# Substitutions in an antibody Fv against a VRR-NUC domain-containing protein

The target is a VRR-NUC domain-containing protein from Candidatus Kaiserbacteria bacterium.

Target sequence: MHRAARRDKNEAEIIEALRRHGYSVDQVDSDGTPDLLVGFAGINLLMEVKSKSGKLTKPQVKWHEHWGGQKAIIRSVDEALNVAEGYFNA

Starting Fv, numbered sequentially along each chain: VH: QVHLEESGGGLVKPGGSLRLSCVASGFTLSSYEMSWIRQAPGKGLEWLSYIGTHRNYTSNADSMKGRFTISRDNARSSLYLQVHSLRVEDTAVYYCARGLKGEIGALNAFDHWGQGTLVTVSS VL: QSALTQPPSASGTPGQRVTISCSGSSSNIGSFFVHWYQQLPGTAPKLLIYSNNNRPSGVPDRFSGSRSGTSASLAISGLRSEDEADYYCAAYDSILSLGVFGTGTKVTVL

Co-folded model of the target and the binder:
Amino acid sequence: MHRAARRDKNEAEIIEALRRHGYSVDQVDSDGTPDLLVGFAGINLLMEVKSKSGKLTKPQVKWHEHWGGQKAIIRSVDEALNVAEGYFNA
Amino acid sequence: QVHLEESGGGLVKPGGSLRLSCVASGFTLSSYEMSWIRQAPGKGLEWLSYIGTHRNYTSNADSMKGRFTISRDNARSSLYLQVHSLRVEDTAVYYCARGLKGEIGALNAFDHWGQGTLVTVSS
Amino acid sequence: QSALTQPPSASGTPGQRVTISCSGSSSNIGSFFVHWYQQLPGTAPKLLIYSNNNRPSGVPDRFSGSRSGTSASLAISGLRSEDEADYYCAAYDSILSLGVFGTGTKVTVL
């Protein structure tokens, strides 16, 4: 099954909150990559969605260590909005 | 003019508690991320606690977990740090700092700092 | 406690260029922008560089910053006696959900 078929309610709430605040959001369907591509003001940020107690899987750790672009780990709606505001300065 | 003024420091015995206050003027406190940062004598800067703008999201350093509570009272334009179970290693100057706004990538960049308030924990 | 690693000291004579390294990890400098603070003796820190290479109003253009991979650098060109201070790098860390500071570098003007 594709990664999109395993997404949970926490991710859906984060997507809706980001979109409500004016961010472009797409889901990424690749193993080990972050869940969300977030865009604003001509730039992008990748967001890995975890539960509050969740940890990165081994593939995700490897991806995060190797990826040279902008990326974040976020665990709640409030964290996602705060990181996005700080990064994009919306 | 943007101004931050800390107070509530002083001499306290190990196991004691303090409430540090930071009075903000010249800006709307609720619109800015705020942090508490400390510096032990002769040492570097240590990030203690953060309060964000969305639903007062907070995060705390692991070393402070369970002992610190960051909060703010927007009606009084005040940020607080309640500290319990104080230890000698908590001796430091405590700063409040305001997050920079309006600039890309400025997450946790602090453009205004208070003068600091000294907490001395001594038996 | 995680900290970004800086050399404990750096020095130069007036007019020289001094650089300060800052080494972090994928969860902080590798993911987020780097900020720099200047702390004169007995004072609060002052924002010197934000978002890798931007200067706040009032900071001279002889201060510059850069970021590459999981490392960052502050450069002070045309070193002056007033630049004698402690310098700290900082970045947000996604694992900690909090910012981290560098260990600090004392700059001495000889």
């Amino acid at each position: 099954m594709h990664r999109a078929a395993r997404r949970d309610k926490n991710e859906a709430e984060i997507i809706e909150a980001l979109r409500r605040h004016g961010y472009s959001v797409d889901q990424v369907d690749s193993d080990g990559t972050p869940d969300l591509l977030v865009g604003f003001a001509g730039i992008n940020l990748l967001m890995e969605v975890k539960s509050k107690s969740g940890k990165l899987t081994k593939p995700q750790v490897k991806w995060h260590e190797h990826w040279g672009g902008q990326k974040a780990i976020i665990r709640s709606v409030d964290e996602a909005l705060n990181v996005a505001e700080g990064y994009f300065n919306a | 003019q943007v101004h931050l003024e800390e107070s509530g420091g002083g001499l306290v015995k190990p196991g004691g508690s303090l409430r540090l206050s930071c009075v903000a003027s010249g800006f709307t406190l609720s619109s800015y991320e705020m942090s508490w940062i400390r510096q032990a004598p002769g040492k570097g800067l240590e990030w203690l606690s953060y309060i964000g703008t969305h639903r007062n999201y907070t995060s705390n350093a692991d070393s402070m977990k369970g002992r610190f509570t960051i909060s703010r009272d927007n009606a009084r334009s005040s940020l607080y740090l309640q500290v319990h179970s104080l230890r000698v290693e908590d001796t430091a100057v405590y700063y409040c700092a305001r997050g920079l706004k309006g600039e890309i990538g400025a997450l946790n960049a602090f453009d205004h700092w208070g003068q600091g308030t000294l907490v001395t924990v001594s038996s | 406690q995680s900290a970004l690693t800086q050399p404990p000291s750096a020095s130069g004579t007036p007019g020289q260029r001094v650089t300060i390294s800052c080494s972090g990890s994928s969860s902080n400098i590798g993911s987020f922008f780097v900020h720099w603070y200047q702390q004169l003796p007995g004072t609060a820190p002052k924002l010197l560089i934000y978002s890798n290479n931007n200067r706040p109003s009032g900071v001279p253009d002889r201060f510059s910053g850069s970021r590459s991979g999981t490392s960052a650098s502050l450069a002070i060109s045309g070193l002056r006696s007033e630049d004698e201070a402690d310098y700290y790098c900082a970045a947000y860390d996604s694992i900690l959900s909090l910012g981290v500071f560098g260990t600090g570098t004392k700059v001495t003007v000889l």

All structures and outcomes here are computed predictions, and no binding has been measured.

## Heavy Glu33 to Gln and heavy Glu103 to Ala

Heavy Glu33 has no consistent target contact, while heavy Glu103 hydrogen-bonds through its backbone to target Asn89. The double mutant comes out ahead in the prediction and becomes the running best.

Heavy Gln33 hydrogen-bonds to the backbone and side chain of target Asn82, and heavy Ala103 keeps the backbone bond. The new amide may help, as may shedding negative charge near an acidic surface, but the substitutions cannot be credited separately.

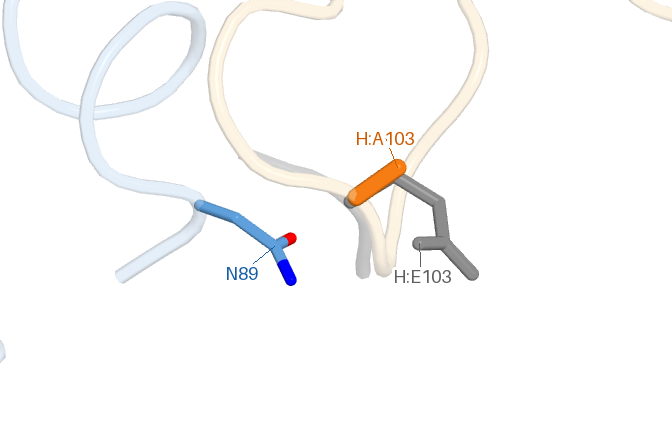
Heavy Glu103 to Ala, with the old side chain gray, the new one orange and target Asn89 blue. Here and below, any dashes link polar atoms that lie close in one sampled model; a bond that most other predictions lack is treated as absent in the text.

## Light Ser94 to Leu

Light Ser94, in CDR-L3, rests against target Ala72 and Ile73, hydrogen-bonds to the Ile73 backbone, and bonds through its own backbone to target Arg75. With leucine, predicted binding is reduced, so serine stays.

The mutant cannot be placed reliably on the target. Losing the hydroxyl and adding bulk are both plausible causes.

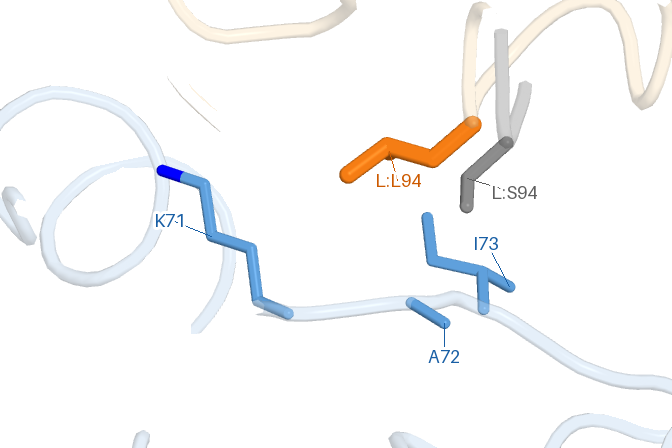
Light Ser94 to Leu, beside target Lys71, Ala72 and Ile73.

## Heavy His54 to Met and heavy Lys101 to Arg

Heavy His54 lies against target Leu81 and Asn82 and hydrogen-bonds to Glu85, whereas heavy Lys101 only grazes target Glu85 and Asn89. This mutant is predicted to bind more tightly, and both substitutions are carried forward.

Heavy Met54 spreads across target His21, Leu81, Asn82 and Glu85, with a backbone bond to Asn82. Heavy Arg101 remains peripheral, and heavy Ala106 loses its backbone bond to target Gly86. Methionine's fit against the helices is the likelier explanation, though this pair does not isolate it.

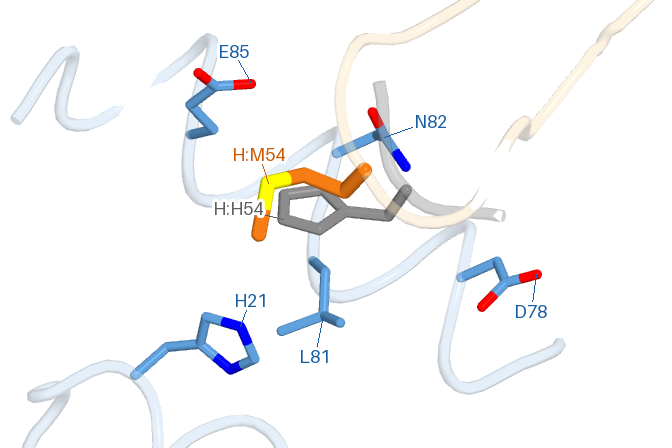
Heavy His54 to Met, among target His21, Leu81, Asn82 and Glu85.

## Heavy Tyr57 to Gln and heavy Gly105 to Ala

Heavy Tyr57 covers target Asp78, Glu79 and Asn82, and heavy Gly105 shares a backbone hydrogen bond with target Tyr87. The mutant falls far behind in the prediction and is dropped.

No dependable model of the complex emerges. Removing the aromatic ring could cost packing, and adding a methyl group could strain CDR-H3.

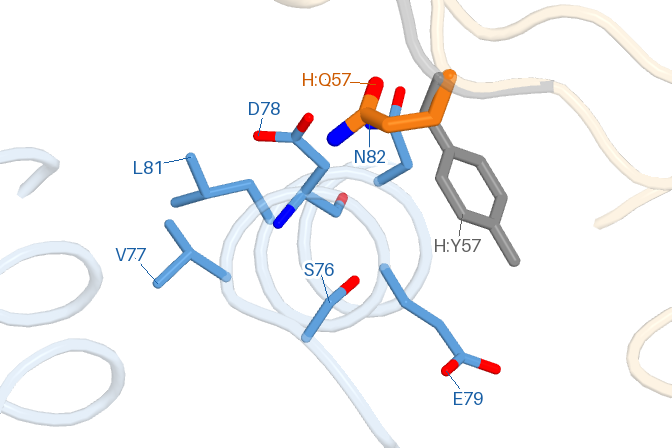
Heavy Tyr57 to Gln, overlaid on the earlier design's pose near target Asp78, Glu79 and Asn82.

## Light Ser31 to Ala

Light Ser31, in CDR-L1, touches target Lys71 and bonds through its backbone to Gln70. Alanine is predicted to be deleterious, leaving the running best unchanged.

Light Ala31 still touches target Lys71, but the Gln70 bond disappears, as does the bond from light Gly30 to target Lys71. Although light Phe32 gains contact with target Val83, serine seems better at positioning the loop's backbone.

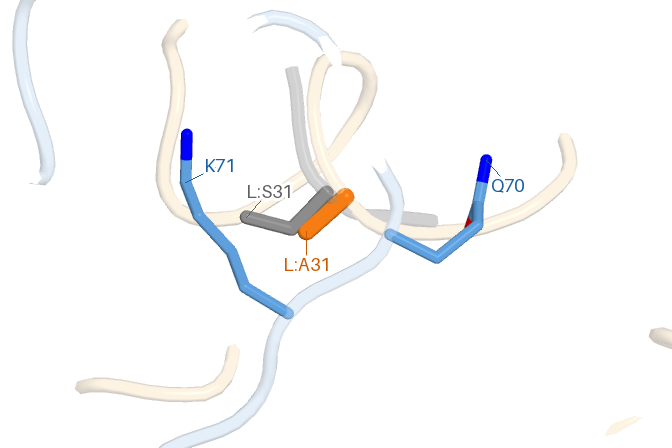
Light Ser31 to Ala, beside target Gln70 and Lys71.

## Light Ser94 to Tyr

Tyrosine replaces the light-chain serine that sits against the target strand at Ala72 and Ile73. The mutant scores below the running best and is set aside.

Light Tyr94 hydrogen-bonds to target His64 and contacts Lys71 through Ile73, but gives up the bonds to Ile73 and Arg75. Light Gly30 and Phe33 also lose contacts. Tyrosine probably holds its hydroxyl too far out to do serine's job.

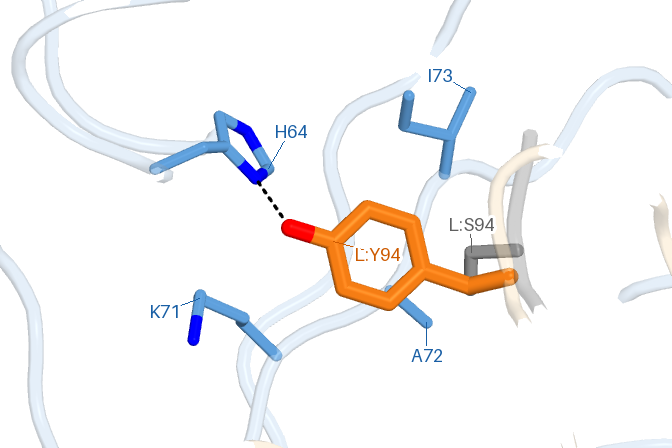
Light Ser94 to Tyr, with target His64, Lys71, Ala72 and Ile73.

## Heavy Gly102 to Pro and light Gly30 to Asn

Both glycines make backbone hydrogen bonds, heavy Gly102 to target Asn89 and light Gly30 to target Lys71. The mutant is predicted to bind more weakly, and neither substitution is kept.

Heavy Pro102 only brushes target Asn89, while light Asn30 instead engages the target's Trp67 backbone and Gly68. Heavy Ile104 and light Tyr92 lose packing. Proline lacks a backbone NH and both replacements restrict flexibility, so either could be responsible.

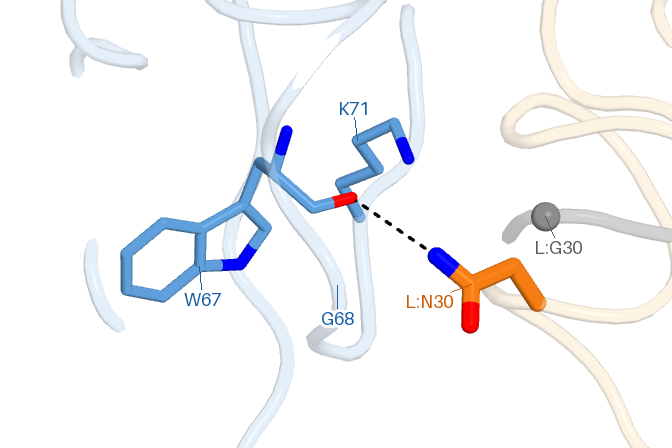
Light Gly30 to Asn, near target Trp67, Gly68 and Lys71.

## Heavy Met54 to His and heavy Arg55 to Asp

Heavy Met54 covers the patch around target Leu81. Heavy Arg55 also touches that leucine and forms a salt bridge with target Asp78. Predicted binding is reduced, and the running best stands.

Heavy His54 regains its bond to target Glu85 but loses contact with His21. Heavy Asp55 puts a negative charge beside target Asp78, which probably turns attraction into repulsion, although its share of the loss is unknown.

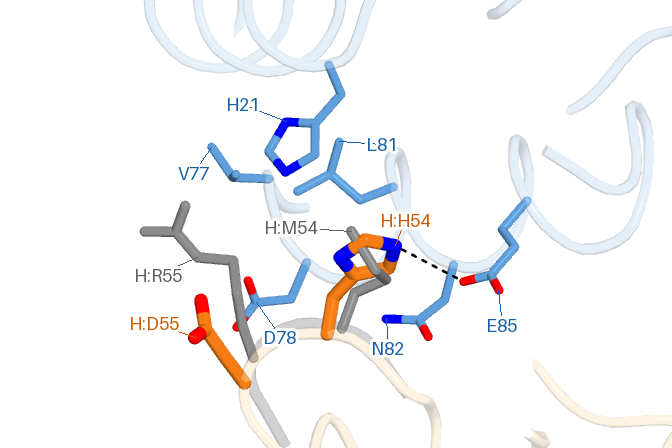
Heavy Met54 to His and Arg55 to Asp, with target His21, Asp78, Leu81 and Glu85.

## Light Ser31 to Trp and light Phe32 to Ile

Light Ser31 contacts target Gln70 and Lys71, and light Phe32 leans on target Ala72. Together the substitutions are predicted to be strongly deleterious, and they are discarded.

The mutant's placement is too uncertain to read contacts from. Tryptophan may crowd the strand, or isoleucine may fail to replace the flat phenyl ring.

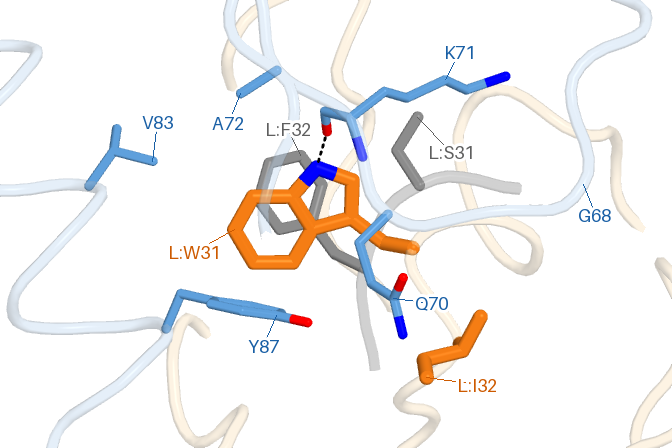
Light Ser31 to Trp and Phe32 to Ile, near target Gln70, Lys71, Ala72 and Val83.

## Heavy Thr53 to Ile and heavy Leu107 to Thr

Heavy Thr53 bonds through its backbone to target Asn82. Heavy Leu107 rests on target Val83 and Gly86, sharing a backbone bond with the latter. The mutant scores far below the running best and is rejected.

The complex cannot be modelled with confidence. Threonine may cover the nonpolar patch less well than leucine, or isoleucine may disturb CDR-H2.

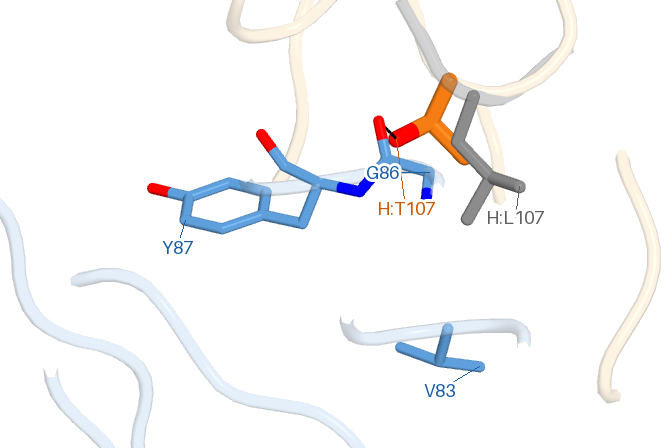
Heavy Leu107 to Thr, near target Val83, Gly86 and Tyr87.

## Heavy Met54 to His

Heavy Met54, which touches target His21, Leu81, Asn82 and Glu85, now reverts on its own. The mutant comes out behind in the prediction, so methionine is retained.

Histidine recovers the hydrogen bond to target Glu85, but packs less broadly and loses the backbone bond to Asn82. This isolated comparison suggests that pliable, nonpolar coverage is worth more here than a polar side-chain bond.

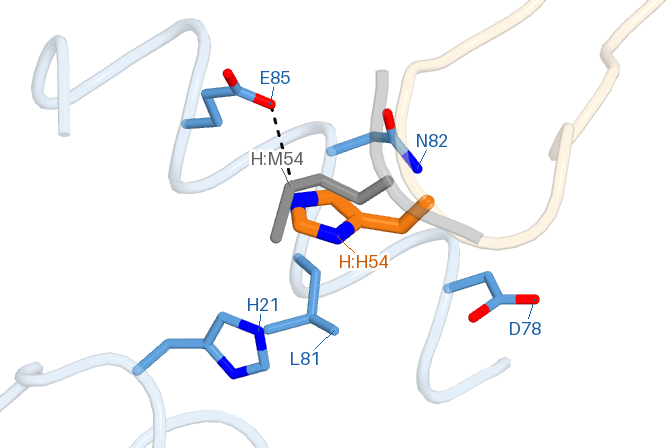
Heavy Met54 to His, among target His21, Leu81, Asn82 and Glu85.

## Light Ser94 to Thr

Light Ser94 touches target Ala72 and hydrogen-bonds to Ile73 and Arg75. Threonine is predicted to be beneficial and joins the running best.

Light Thr94 preserves all of serine's contacts, and light Phe32 gains packing against target Val83. Unlike leucine or tyrosine, threonine keeps a hydroxyl near the backbone, and its methyl group may steady the loop.

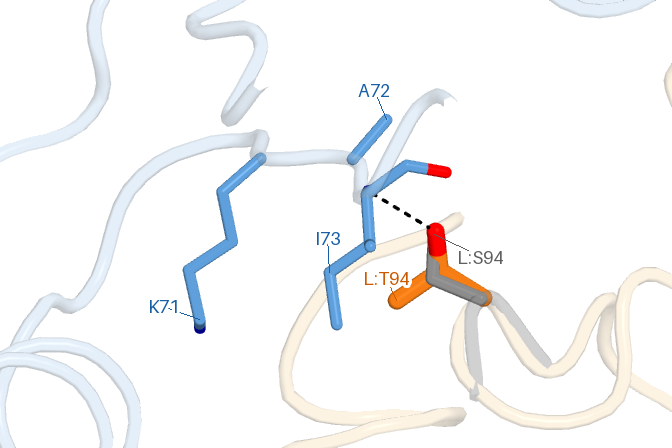
Light Ser94 to Thr, beside target Lys71, Ala72 and Ile73.

## Light Gly30 to Arg and light Ser31 to Gly

Both residues meet target Lys71, glycine through a backbone bond and serine through packing. Predicted binding is greatly reduced, and the pair is dropped.

Light Arg30 bonds to the target backbone from Glu65 to Trp67, but the Lys71 bond goes and light Gly31 makes only glancing contact. Light Thr94 and Ile95 also lose their bonds to target Arg75. The new bonds apparently cannot replace the hold along the strand.

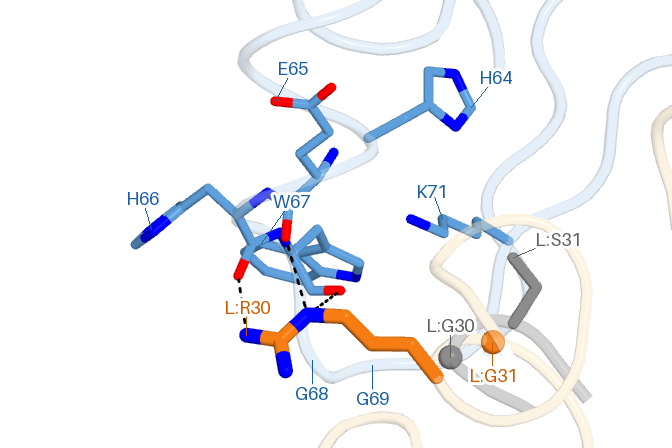
Light Gly30 to Arg and Ser31 to Gly, near target Glu65, His66, Trp67 and Lys71.

## Heavy Gln33 to Tyr

In the running best, heavy Gln33 hydrogen-bonds to target Glu85 and the Asn82 backbone. The mutant is predicted to bind more weakly, so glutamine stays.

Heavy Tyr33 lies against target Asn82 and Gly86 and bonds to both backbones, but no longer to Glu85. A slimmer amide may suit this helix better than a rigid ring.

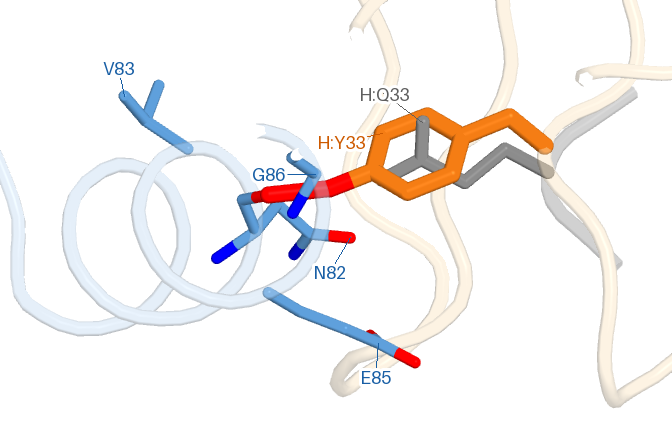
Heavy Gln33 to Tyr, with target Asn82, Glu85 and Gly86.

## Light Ser31 to Asp

Light Ser31 sits against target Lys71. With aspartate, the mutant comes out far behind in the prediction and is discarded.

Light Asp31 bonds to target His64 and touches Lys71 without forming a salt bridge. Light Phe32 trades target Val83 for Lys71, and heavy Met54 loses target Glu85. A poorly compensated charge may be costly, though the contacts do not explain so large a loss.

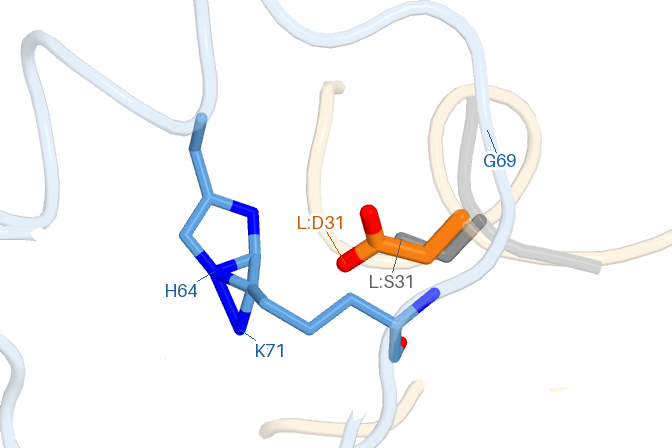
Light Ser31 to Asp, near target His64, Gly69 and Lys71.

## Heavy Tyr57 to Asn

Heavy Tyr57 spans target Asp78, Glu79 and Asn82. Asparagine scores below the running best and is not kept.

Heavy Asn57 gains a bond to target Asn82 but loses Glu79. Heavy Thr53 and Met54 lose their backbone bonds to target Asn82 as nearby contacts rearrange. The broad ring probably helps seat CDR-H2 on the helix.

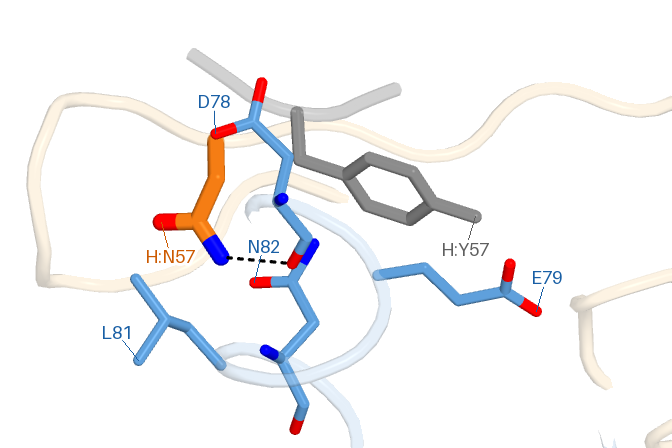
Heavy Tyr57 to Asn, beside target Asp78, Glu79 and Asn82.

## Heavy Ile104 to Pro

Heavy Ile104, in CDR-H3, leans on target Ile43. Predicted binding is improved, and proline is carried forward.

Heavy Pro104 only skims the target. However, heavy Leu107 gains packing with target Tyr87, and light Phe32 with target Leu45 and Lys71. Proline may act indirectly, stiffening the loop in a shape that lets other residues settle closer.

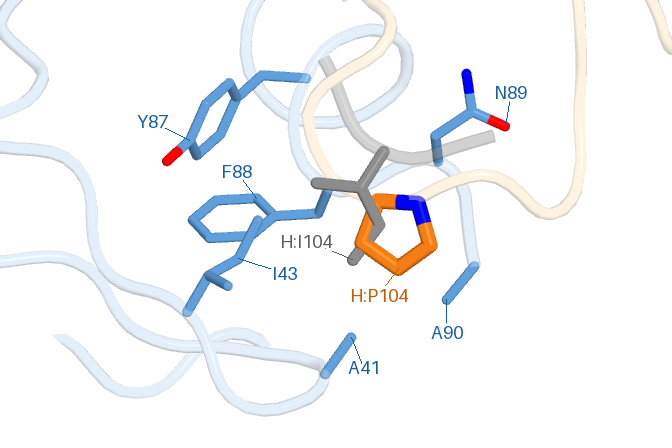
Heavy Ile104 to Pro, near target Ile43, Tyr87, Phe88 and Asn89.

## Heavy Gly105 to Leu

Heavy Gly105 pairs its backbone with that of target Tyr87. Leucine is predicted to be deleterious, so glycine remains.

Heavy Leu105 keeps that bond and adds packing with target Ile43 and Tyr87. Yet heavy Ala103 loses its bond to the target Asn89 backbone, and heavy Leu107 loses target Tyr87. A side chain here probably displaces its neighbours.

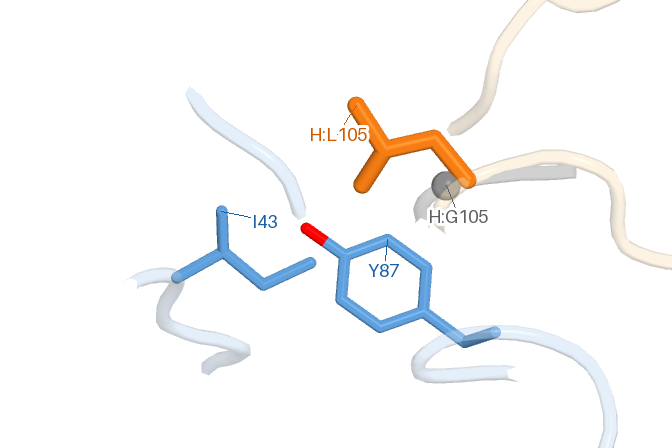
Heavy Gly105 to Leu, beside target Ile43 and Tyr87.

## Heavy Gln33, Met54, Arg101, Ala103 and Pro104 with light Thr94

The overall best design carries these six substitutions. It comes out far ahead of the start in the prediction, with moderate confidence in its modelled interface.

Final Fv: VH: QVHLEESGGGLVKPGGSLRLSCVASGFTLSSYQMSWIRQAPGKGLEWLSYIGTMRNYTSNADSMKGRFTISRDNARSSLYLQVHSLRVEDTAVYYCARGLRGAPGALNAFDHWGQGTLVTVSS VL: QSALTQPPSASGTPGQRVTISCSGSSSNIGSFFVHWYQQLPGTAPKLLIYSNNNRPSGVPDRFSGSRSGTSASLAISGLRSEDEADYYCAAYDTILSLGVFGTGTKVTVL

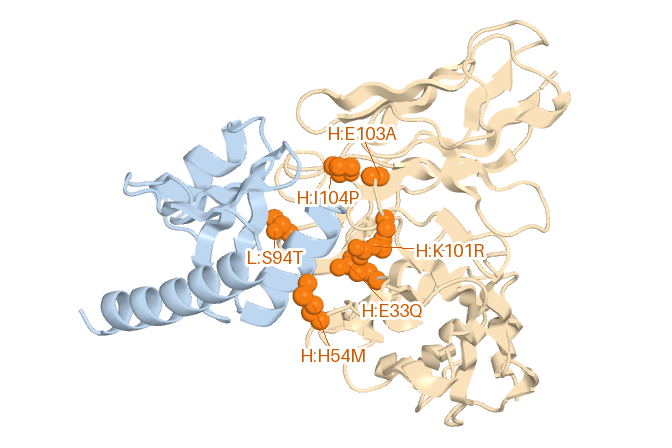
The final complex, with the target pale blue, the binder pale orange and the substituted side chains as orange spheres.

Along the target helix from Asp78 to Tyr87, the predictions favor an amide at heavy 33, flexible nonpolar methionine at heavy 54 and an aromatic ring at heavy 57. Paired substitutions also suggest keeping a positive charge at heavy 55 and hydrophobic side chains at heavy 107 and light 32. CDR-H3 holds target Gly86, Tyr87 and Asn89 mainly through its backbone, and fares best with proline at heavy 104 and glycine at heavy 105.

Along target Lys71 to Arg75, the predictions favor small residues that preserve backbone bonds: light Gly30, Ser31 and Thr94. They disfavor acids at light 31 and probably heavy 55, and bulk at light 94 or heavy 105, where added contacts come at the expense of existing hydrogen bonds.